A nanobody against a Streptomyces crystallin domain

The target is a beta/gamma crystallin domain-containing protein from Streptomyces.

Target sequence: MTSAALLTSLSLGATSASAINGVDCGPAEFLKLQVHDGAWGFEWCFANAGEYPFATILWATKIETGNNRVQWFGDGRWQPAQPIEKWTTFTWPNYPGGVRIDRIRIL

Starting nanobody, numbered sequentially like the target: QVQLVESGGGLVRTGGSLRLSCAASGSISTMKYFKWYRQAPGLQREWIATIAGRVEPLYASSVEGRFTGSRENEETVYLYLNNLEPEDTAVYYCEVRVLSLERSYWGQGTQVTVSS

Structure prediction before any mutation:
């Protein structure tokens, strides 16, 4: 057991298992979502490739991709068709309350 | 102005359970959510859970399946620690983040000690 294995997510390196997981929002390299459920706003952060389904209706107001390429699932499709690139802040200026988000994907 | 009080820590044996609570007081807006962290001696503080709104909490991989967060009301959240192991020994901290103010408030922590 080594600190490097605990820090690098090497538990995910060799296989294509769904491995997306929640992480603290401090480090800038992680995917950060700013979301709300209509009454409560919060930030959720994720690392590692995979899909994360949300169990309730959420609205996304900002995606900060960090070191990840990202899509969201809303309106019955994964979008955008060309994933949001690494180190990108993505917002919806015409939708200040955000857009429906049912899942998030790191590629 | 904002005060946080964690409680519920104690000494338990391996395999035991505890319920931690975090109660926030003061005039805090509705745009707030709670995080749990822990810090063992000599180690960096580790995020373990985020509890927000009416959605399922988000957990760190190290505790998923063993720890469960819940929200009692706008001011109070719980963290249920199950199947505790000696490696879970740490001071557990609560943070309240007020997203609209981009501010965080911290409690003093509560000690959890898990014996063999």
């Amino acid at each position: 057991m080594t600190s490097a294995a605990l820090l690098t997510s090497l538990s995910l390196g060799a296989t294509s298992a769904s491995a997306i997981n929640g992480v603290d929002c401090g480090p800038a390299e992680f995917l950060k979502l700013q979301v709300h459920d209509g009454a409560w706003g919060f930030e959720w952060c994720f690392a590692n490739a995979g899909e994360y389904p949300f169990a309730t209706i959420l609205w996304a107001t900002k995606i900060e991709t960090g070191n990840n390429r990202v899509q969201w699932f809303g309106d019955g499709r994964w979008q955008p068709a060309q994933p949001i690139e690494k180190w990108t802040t993505f917002t919806w200026p015409n939708y200040p309350g955000g857009v429906r988000i049912d899942r998030i994907r790191i590629l | 102005q904002v005060q946080l009080v964690e409680s519920g820590g104690g000494l338990v044996r391996t395999g035991g359970s505890l319920r931690l609570s975090c109660a926030a007081s003061g005039s805090i807006s509705t745009m707030k959510y709670f995080k749990w962290y822990r810090q063992a001696p000599g180690l960096q503080r580790e995020w373990i859970a985020t509890i927000a709104g009416r959605v399922e909490p988000l957990y760190a991989s190290s505790v998923e399946g063993r720890f469960t967060g819940s929200r009692e009301n706008e001011e109070t959240v719980y963290l249920y620690l199950n199947n505790l192991e000696p490696e879970d020994t740490a001071v557990y901290y609560c943070e309240v983040r007020v997203l609209s103010l981009e501010r965080s408030y911290w409690g003093q922590g509560t000690q959890v000690t898990v014996s063999s």

All structures and binding effects described here are computed, not measured.

With M31R+K32I+T50V+E56A in place, the binder is predicted to bind far better, and this variant becomes the working design. In CDR1, R31 rests against target W40, which methionine only grazed, and the backbone of I32 hydrogen-bonds to the same tryptophan. In CDR2, V50 packs against target W44 more fully than threonine did, while A56 stays at the margin. Binder Y33 and R97 lose their polar links to target E43. Closer contact with the two tryptophans may outweigh that loss, though no single substitution can be credited.

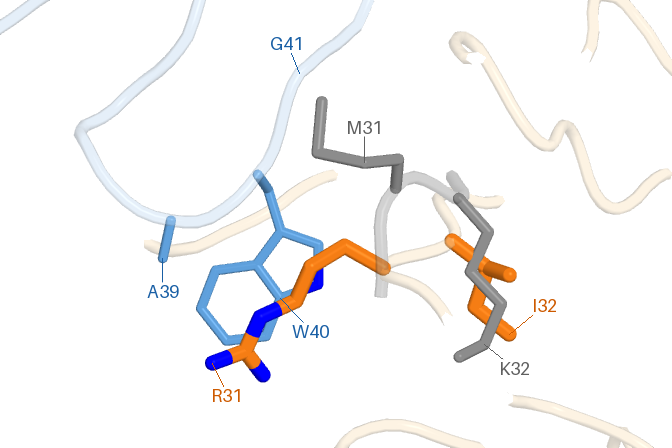
M31R and K32I near target A39, W40 and G41, with old side chains in gray, new ones in orange and target residues in blue. Here and below, any dashes link polar atoms that lie close in one sampled model; some don't hold up in repeat predictions, and the text doesn't count them.

Predicted binding by the T30G+Y33N variant trails far behind that of the working design. Binder T30 had no lasting contact, whereas the ring of Y33 lay against target F42. The variant has no reliable placement on the target, so the cause could be the lost ring, a CDR1 loosened by glycine, or the combination.

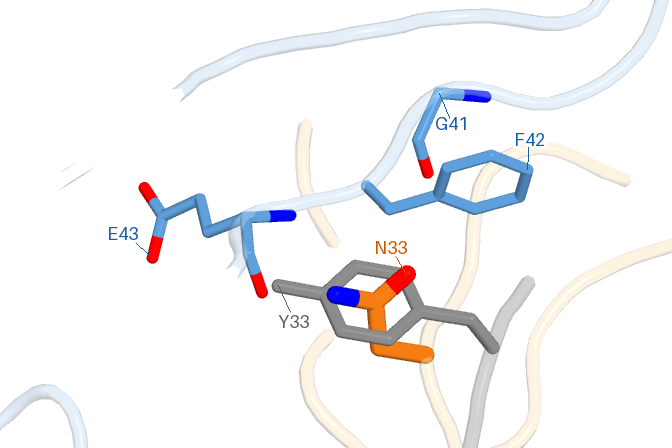
Y33N beside target G41, F42 and E43.

Modelling places R31F+V55Y far below the working design, with no dependable bound structure. Binder R31 had leaned on target W40, and V55 in CDR2 had nestled among target D37, F42, W44 and T56. A site that suits compact valine may have too little room for tyrosine, although the loss of arginine could matter as well.

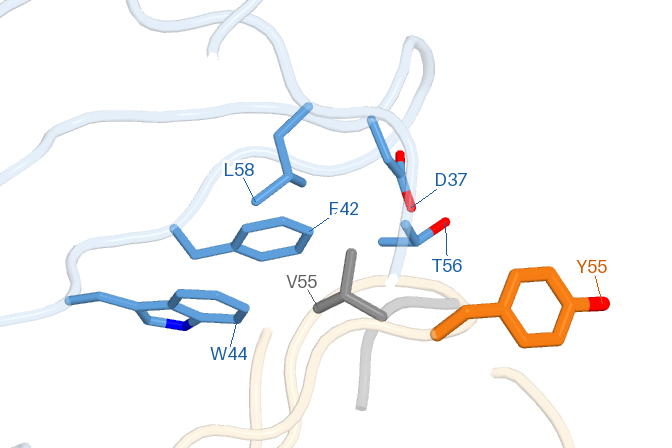
V55Y among target D37, F42, W44, T56 and L58.

With V50F+A52V, the binder is expected to bind about as well as before, and the working design is kept. Both larger CDR2 side chains reach further: F50 adds target F42 to its contact with W44, and V52 adds target W40 to its contact with F42. Binder R31 also gains a hydrogen bond to the backbone of target A39. However, binder Y33 leaves F42, L99 leaves target G41, and the backbone of R54 releases target D37. The added bulk seems to trade one set of contacts for another.

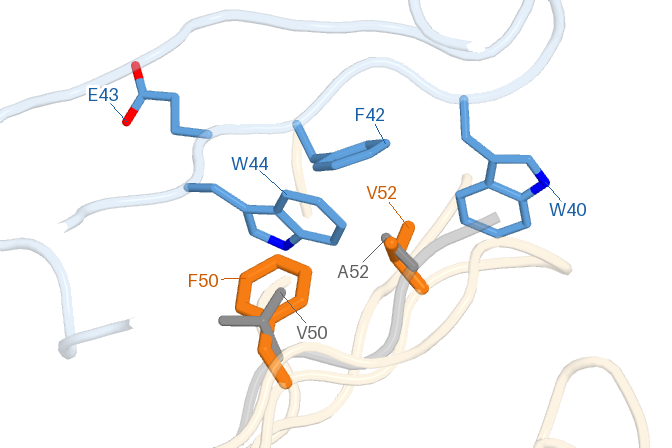
V50F and A52V with target W40, F42, E43 and W44.

The R31I+Y33L variant falls well short of the working design in predicted binding. I31 only brushes target W40, and L33 fails to keep tyrosine's contact with target F42. Binder V50 also leaves target W44 and L99 leaves G41 and F42, while S61 picks up target N21. Hydrophobic character alone appears insufficient in CDR1, perhaps because these shorter side chains cannot reach the rings.

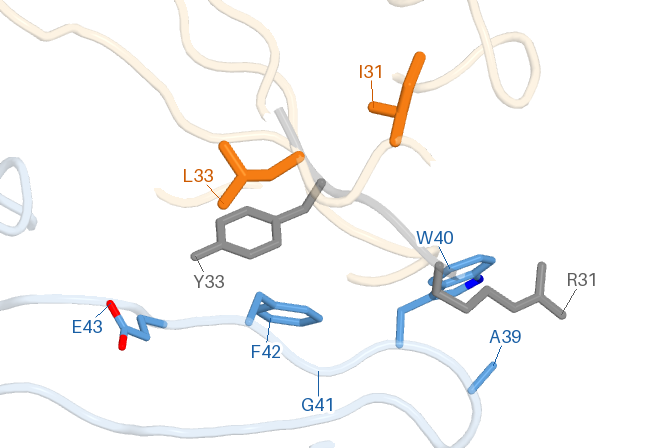
R31I and Y33L near target A39, W40, G41, F42 and E43.

The calculation puts L58V+L99I far below the working design and yields no trustworthy complex. Binder L58 in CDR2 had fitted against target G22, W44, F46 and Y52, and L99 in CDR3 had lain along target G41, F42 and E43. Both replacements remain hydrophobic but branch closer to the backbone, which suggests that shape matters at one position or both.

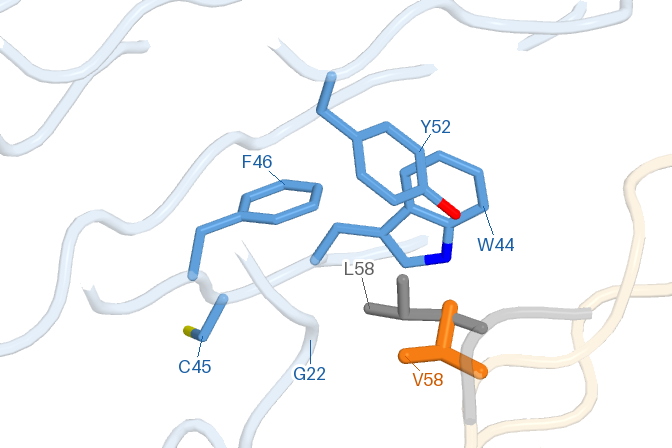
L58V with target G22, W44, C45, F46 and Y52.

With R31K+I32L+G53V+L99V, predicted binding is far weaker, and the binder's position becomes uncertain. Lysine keeps the charge at binder position 31 but lacks the flat guanidinium group that can lie against a tryptophan such as target W40. Valine crowds a CDR2 turn where glycine skirted target D37 and W40. The backbone bond from I32 to W40 and the contacts of L99 are also at stake, so the cause cannot be narrowed down.

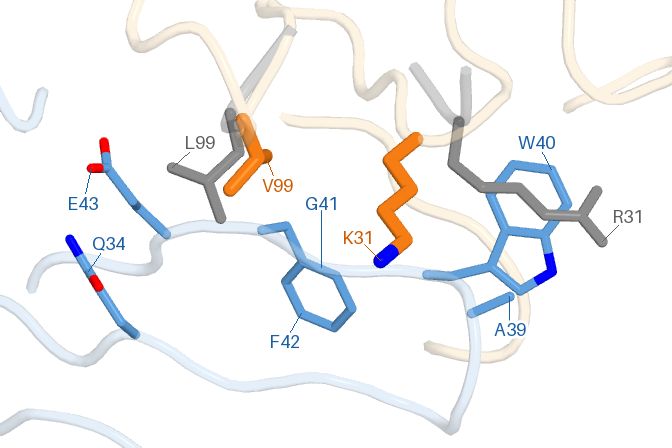
R31K and L99V with target Q34, A39, W40, G41, F42 and E43.

Computed binding by A52V+V55K+Y59W+R97L lags far behind that of the working design, and no convincing complex emerges. A52V has already appeared in a variant that held level, and binder Y59 and R97 had only fringe contacts, with target G22 and E43 respectively. Suspicion therefore falls on V55K, which brings a long, charged side chain to the site beside target F42 and W44, but it is not tested alone.

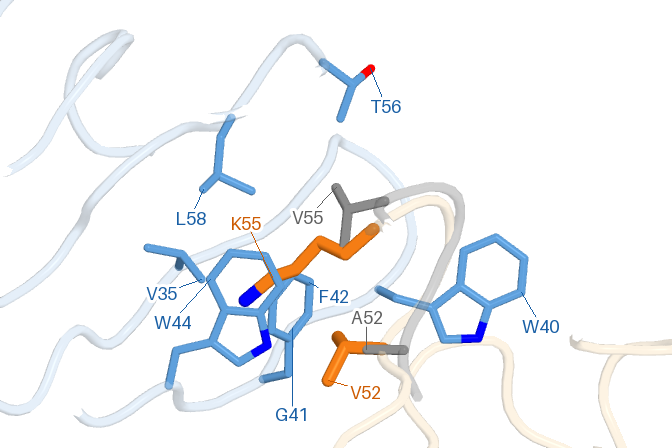
V55K and A52V, with the variant laid onto the earlier design's pose, near target V35, W40, G41, F42, W44, T56 and L58.

Modelled against the target, Y33V+L99F ranks far below the working design. V33 loses tyrosine's hold on target F42, and F99 merely grazes target G41, where leucine had covered G41 through E43. As with R31I+Y33L, binder V50 leaves target W44 and S61 meets target N21. The recurrence suggests that an aliphatic residue at position 33 lets the binder slip in this setting.

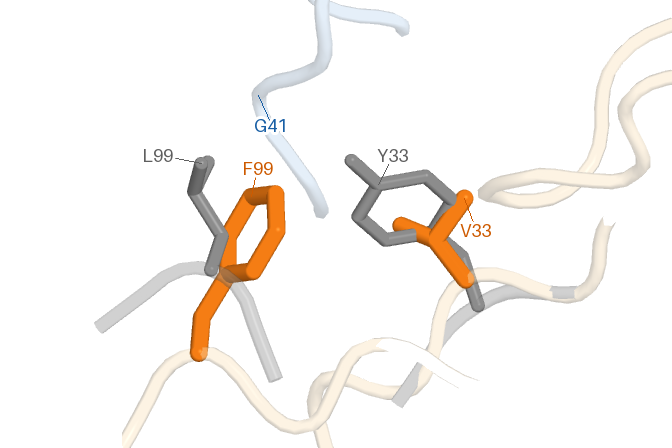
Y33V and L99F near target G41, with the old binder laid onto the new pose.

With L58I+R97K in place, the binder is predicted to bind far worse and cannot be placed with confidence. Binder R97 was only just in reach of target E43, and lysine preserves its charge. The likelier cause is isoleucine at binder position 58, which has leucine's volume but, like valine, branches early and may fit poorly against target W44, F46 and Y52.

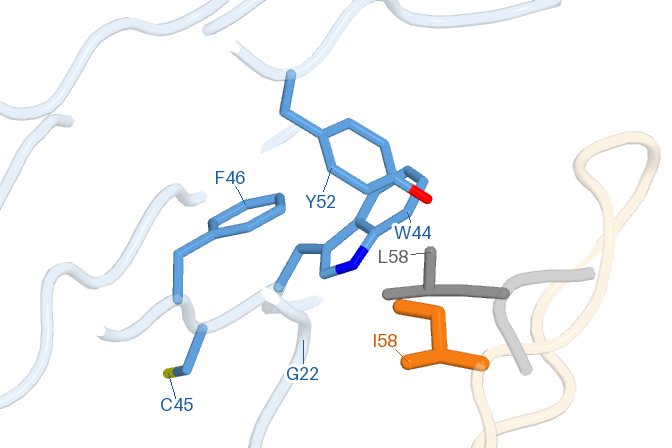
L58I with target G22, W44, C45, F46 and Y52.

Predicted binding by Y33N+V50H surpasses that of the working design, and both substitutions are carried forward. N33 gives up tyrosine's packing against target F42 and hydrogen-bonds to the backbone of target G41. H50 keeps valine's contact with target W44 and adds a hydrogen bond to the backbone of E43. Binder L99 loses its contacts along this stretch. The strand evidently offers backbone groups that well-placed polar side chains can satisfy. Since Y33N fared badly alongside T30G, its value appears to depend on its partners.

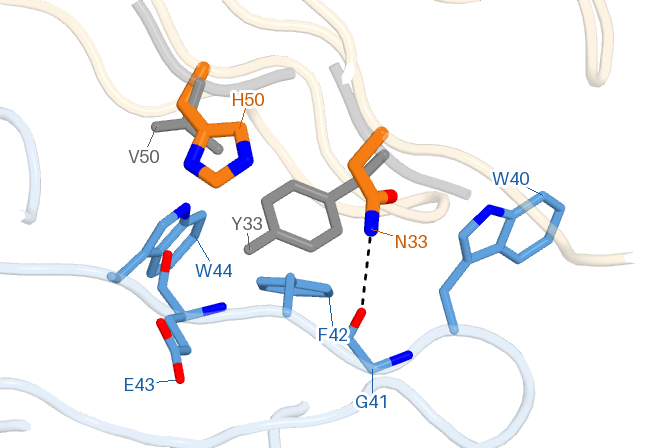
Y33N and V50H along target W40, G41, F42, E43 and W44.

Modelling puts I32L+L58Y level with the working design, which stays unchanged. Binder Y58 keeps contact with target G22 and W44, exchanges F46 and Y52 for V23, and hydrogen-bonds to the backbones of V23 and C45. L32 loses the backbone bond to target W40. Elsewhere, gains that include a salt bridge from binder R97 to target E43 accompany lost packing by binder Y37, W47 and H50. Tyrosine thus seems a workable alternative at position 58, with polar bonds making up for lost packing.

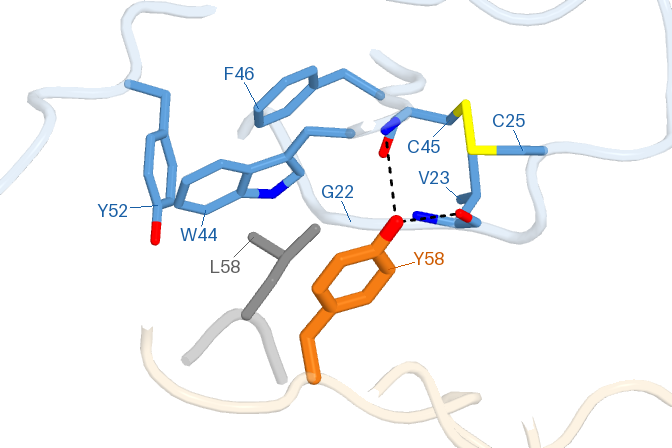
L58Y with target G22, V23, C25, W44, C45, F46 and Y52.

With I28T+L99S, the binder is expected to bind better, and this becomes the working design. Neither position, in CDR1 and CDR3 respectively, holds a persistent contact before or after, and the backbone bond from binder I32 to target W40 disappears. The contacts do not explain the gain. Both substitutions make an unengaged hydrophobic residue polar, which might favor the loop conformations.

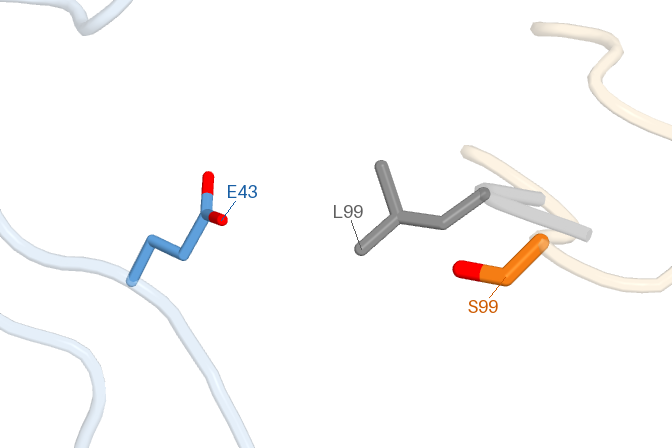
L99S near target E43.

The A52P+V55R variant trails the working design by a wide margin in predicted binding. P52 keeps target F42 and adds W44, while R55 forms a salt bridge with target D37 but abandons valine's contacts with F42 and W44. Binder H50 swaps its bond to the E43 backbone for one to W44, and R54 loses its backbone bond to D37 and its packing against target W40. The new ion pair apparently cannot repay this rearrangement, to which proline may contribute.

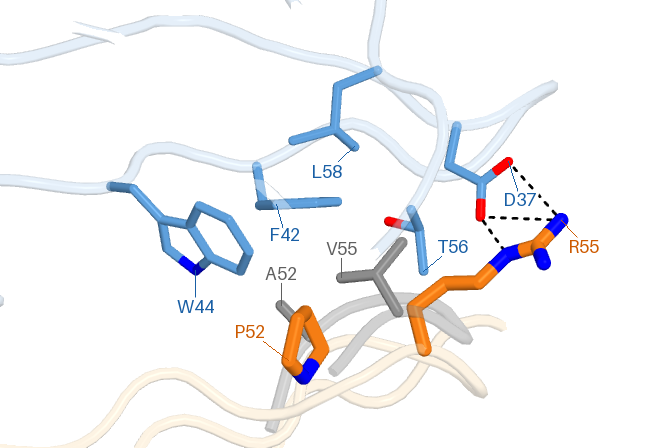
A52P and V55R with target D37, F42, W44, T56 and L58.

The calculation ranks R31W+K35Y far below the working design, without a credible bound arrangement. Binder R31 had rested on target A39 and W40, and K35 in CDR1 had formed a salt bridge with target D24. Tyrosine cannot supply that charge, and tryptophan may be too bulky to take arginine's place. Either could account for the result.

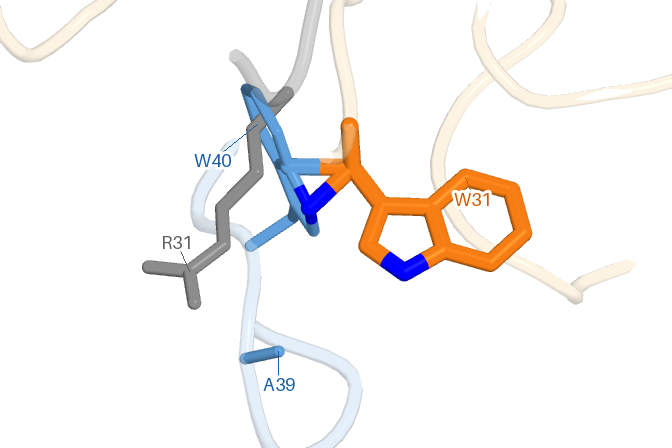
R31W beside target A39 and W40.

With N33I+R54G+V55T+P57F, the binder is predicted to bind worse. I33 packs against target F42 but cannot make asparagine's hydrogen bonds to target W40 and G41. G54 loses arginine's hold on target D37 and W40, and T55 trades valine's packing for a hydrogen bond to target T56. F57 stays peripheral, as proline was. Binder H50 and A56 gain contact with F42, but H50 again shifts its bond from the E43 backbone to W44. Extra packing against F42 seems not to replace what is lost.

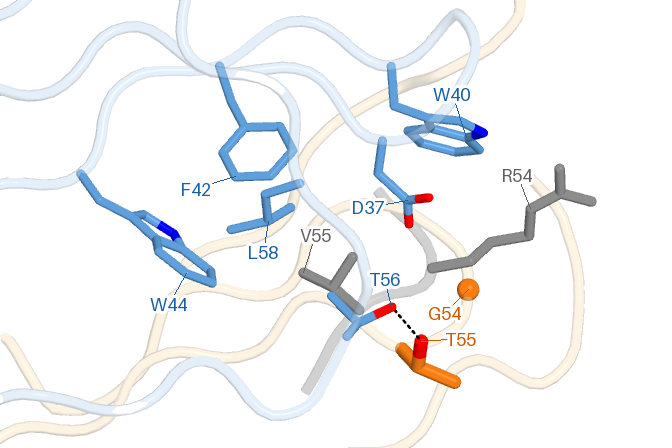
R54G and V55T with target D37, W40, F42, W44, T56 and L58.

Computed binding by R31D+G53A+R54L+Y59W falls far short of that of the working design. D31 loses arginine's contacts with target A39 and W40, plausibly because it is short and brings negative charge to an already acidic surface. L54 retains the backbone bond to target D37 but leaves W40, while A53 and W59 remain marginal. Binder N33 loses its hydrogen bonds and R71 slips off W40. New contacts from binder T30 and H50 apparently do not compensate for the weakened grip around that tryptophan.

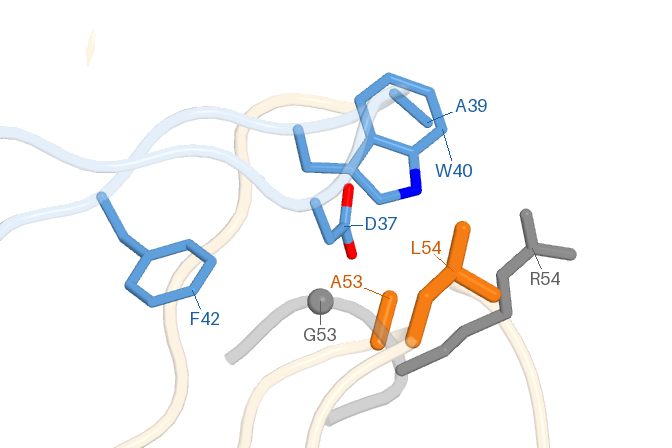
G53A and R54L near target D37, A39, W40 and F42.

Modelling places R31I+N33V+G53S+A56V far below the working design and leaves the complex unresolved. The CDR1 substitutions remove the arginine that covered target A39 and W40 and the asparagine that bonded to W40 and G41. The CDR2 substitutions enlarge small residues at the rim of the interface. The CDR1 losses are the more evident explanation, though crowding in CDR2 is also possible.

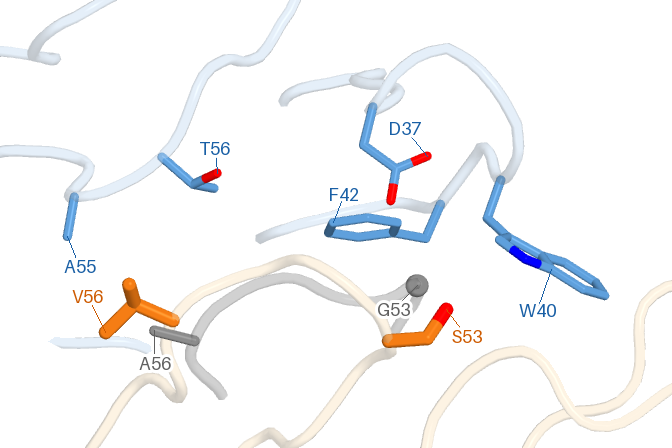
G53S and A56V near target D37, W40, F42, A55 and T56.

With R31L+I32V+A56S+L58S, the binder is expected to bind far worse, and no reliable pose is found. Binder I32 and A56 had only light contacts, but R31 covered target A39 and W40, and binder L58 filled the space by target G22, W44, F46 and Y52. Serine is probably too small for that aromatic patch, so two anchors may weaken together.

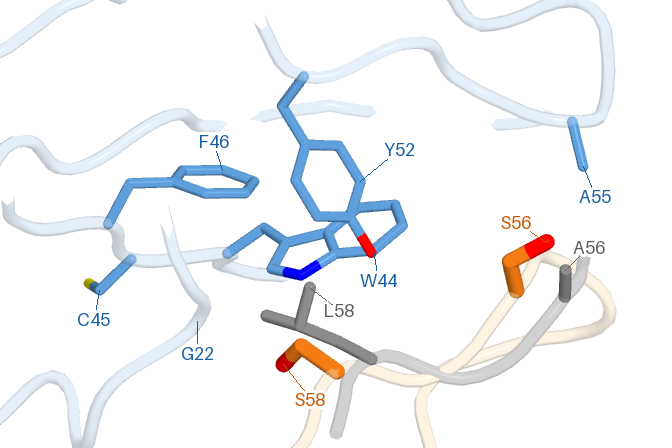
A56S and L58S with target G22, W44, C45, F46, Y52 and A55.

The best design overall carries I28T+M31R+K32I+Y33N+T50H+E56A+L99S relative to the start. It is predicted to bind far better than the starting nanobody, and its interface is modelled with confidence.

Final sequence: QVQLVESGGGLVRTGGSLRLSCAASGSTSTRINFKWYRQAPGLQREWIAHIAGRVAPLYASSVEGRFTGSRENEETVYLYLNNLEPEDTAVYYCEVRVSSLERSYWGQGTQVTVSS

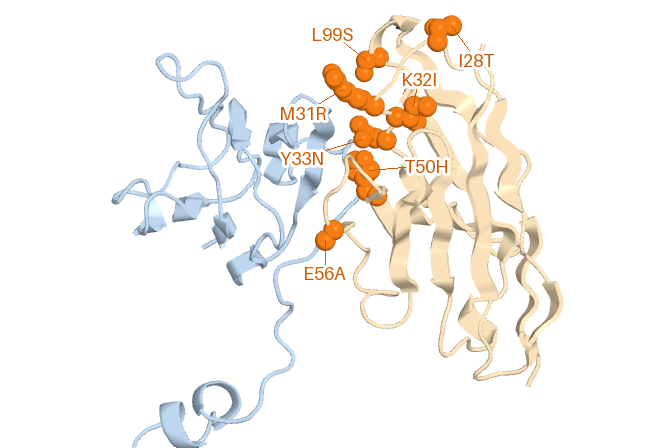
The whole final complex, with the target in pale blue, the binder in pale orange and side chains that differ from the start as orange spheres.

The predictions favor a binder that covers target W40, F42 and W44 while hydrogen-bonding to the strand backbone between them. Arginine at binder position 31 lies against W40, supported by R54 and framework R71 and E74, and the backbone of R54 bonds to target D37. Polar N33 and H50, favored as a pair, meet the backbone at target G41 and E43. Small A52 and compact, hydrophobic V55 cover F42, while binder position 58 suits leucine against target W44, F46 and Y52, or tyrosine with its own backbone partners. Positively charged K35 and framework Y37 and W47 hold the target loop from G22 to D24. CDR3 makes no firm contact in the final model and accepts serine at position 99.

The predictions disfavor replacing binder R31 or K35, aliphatic residues at position 33, bulky or charged residues at 55, and small or early-branching residues at 58. Each warning rests on combined substitutions, so the individual causes remain inferences. Throughout, a well-fitted side chain appears to matter more than added hydrophobic bulk or a new salt bridge.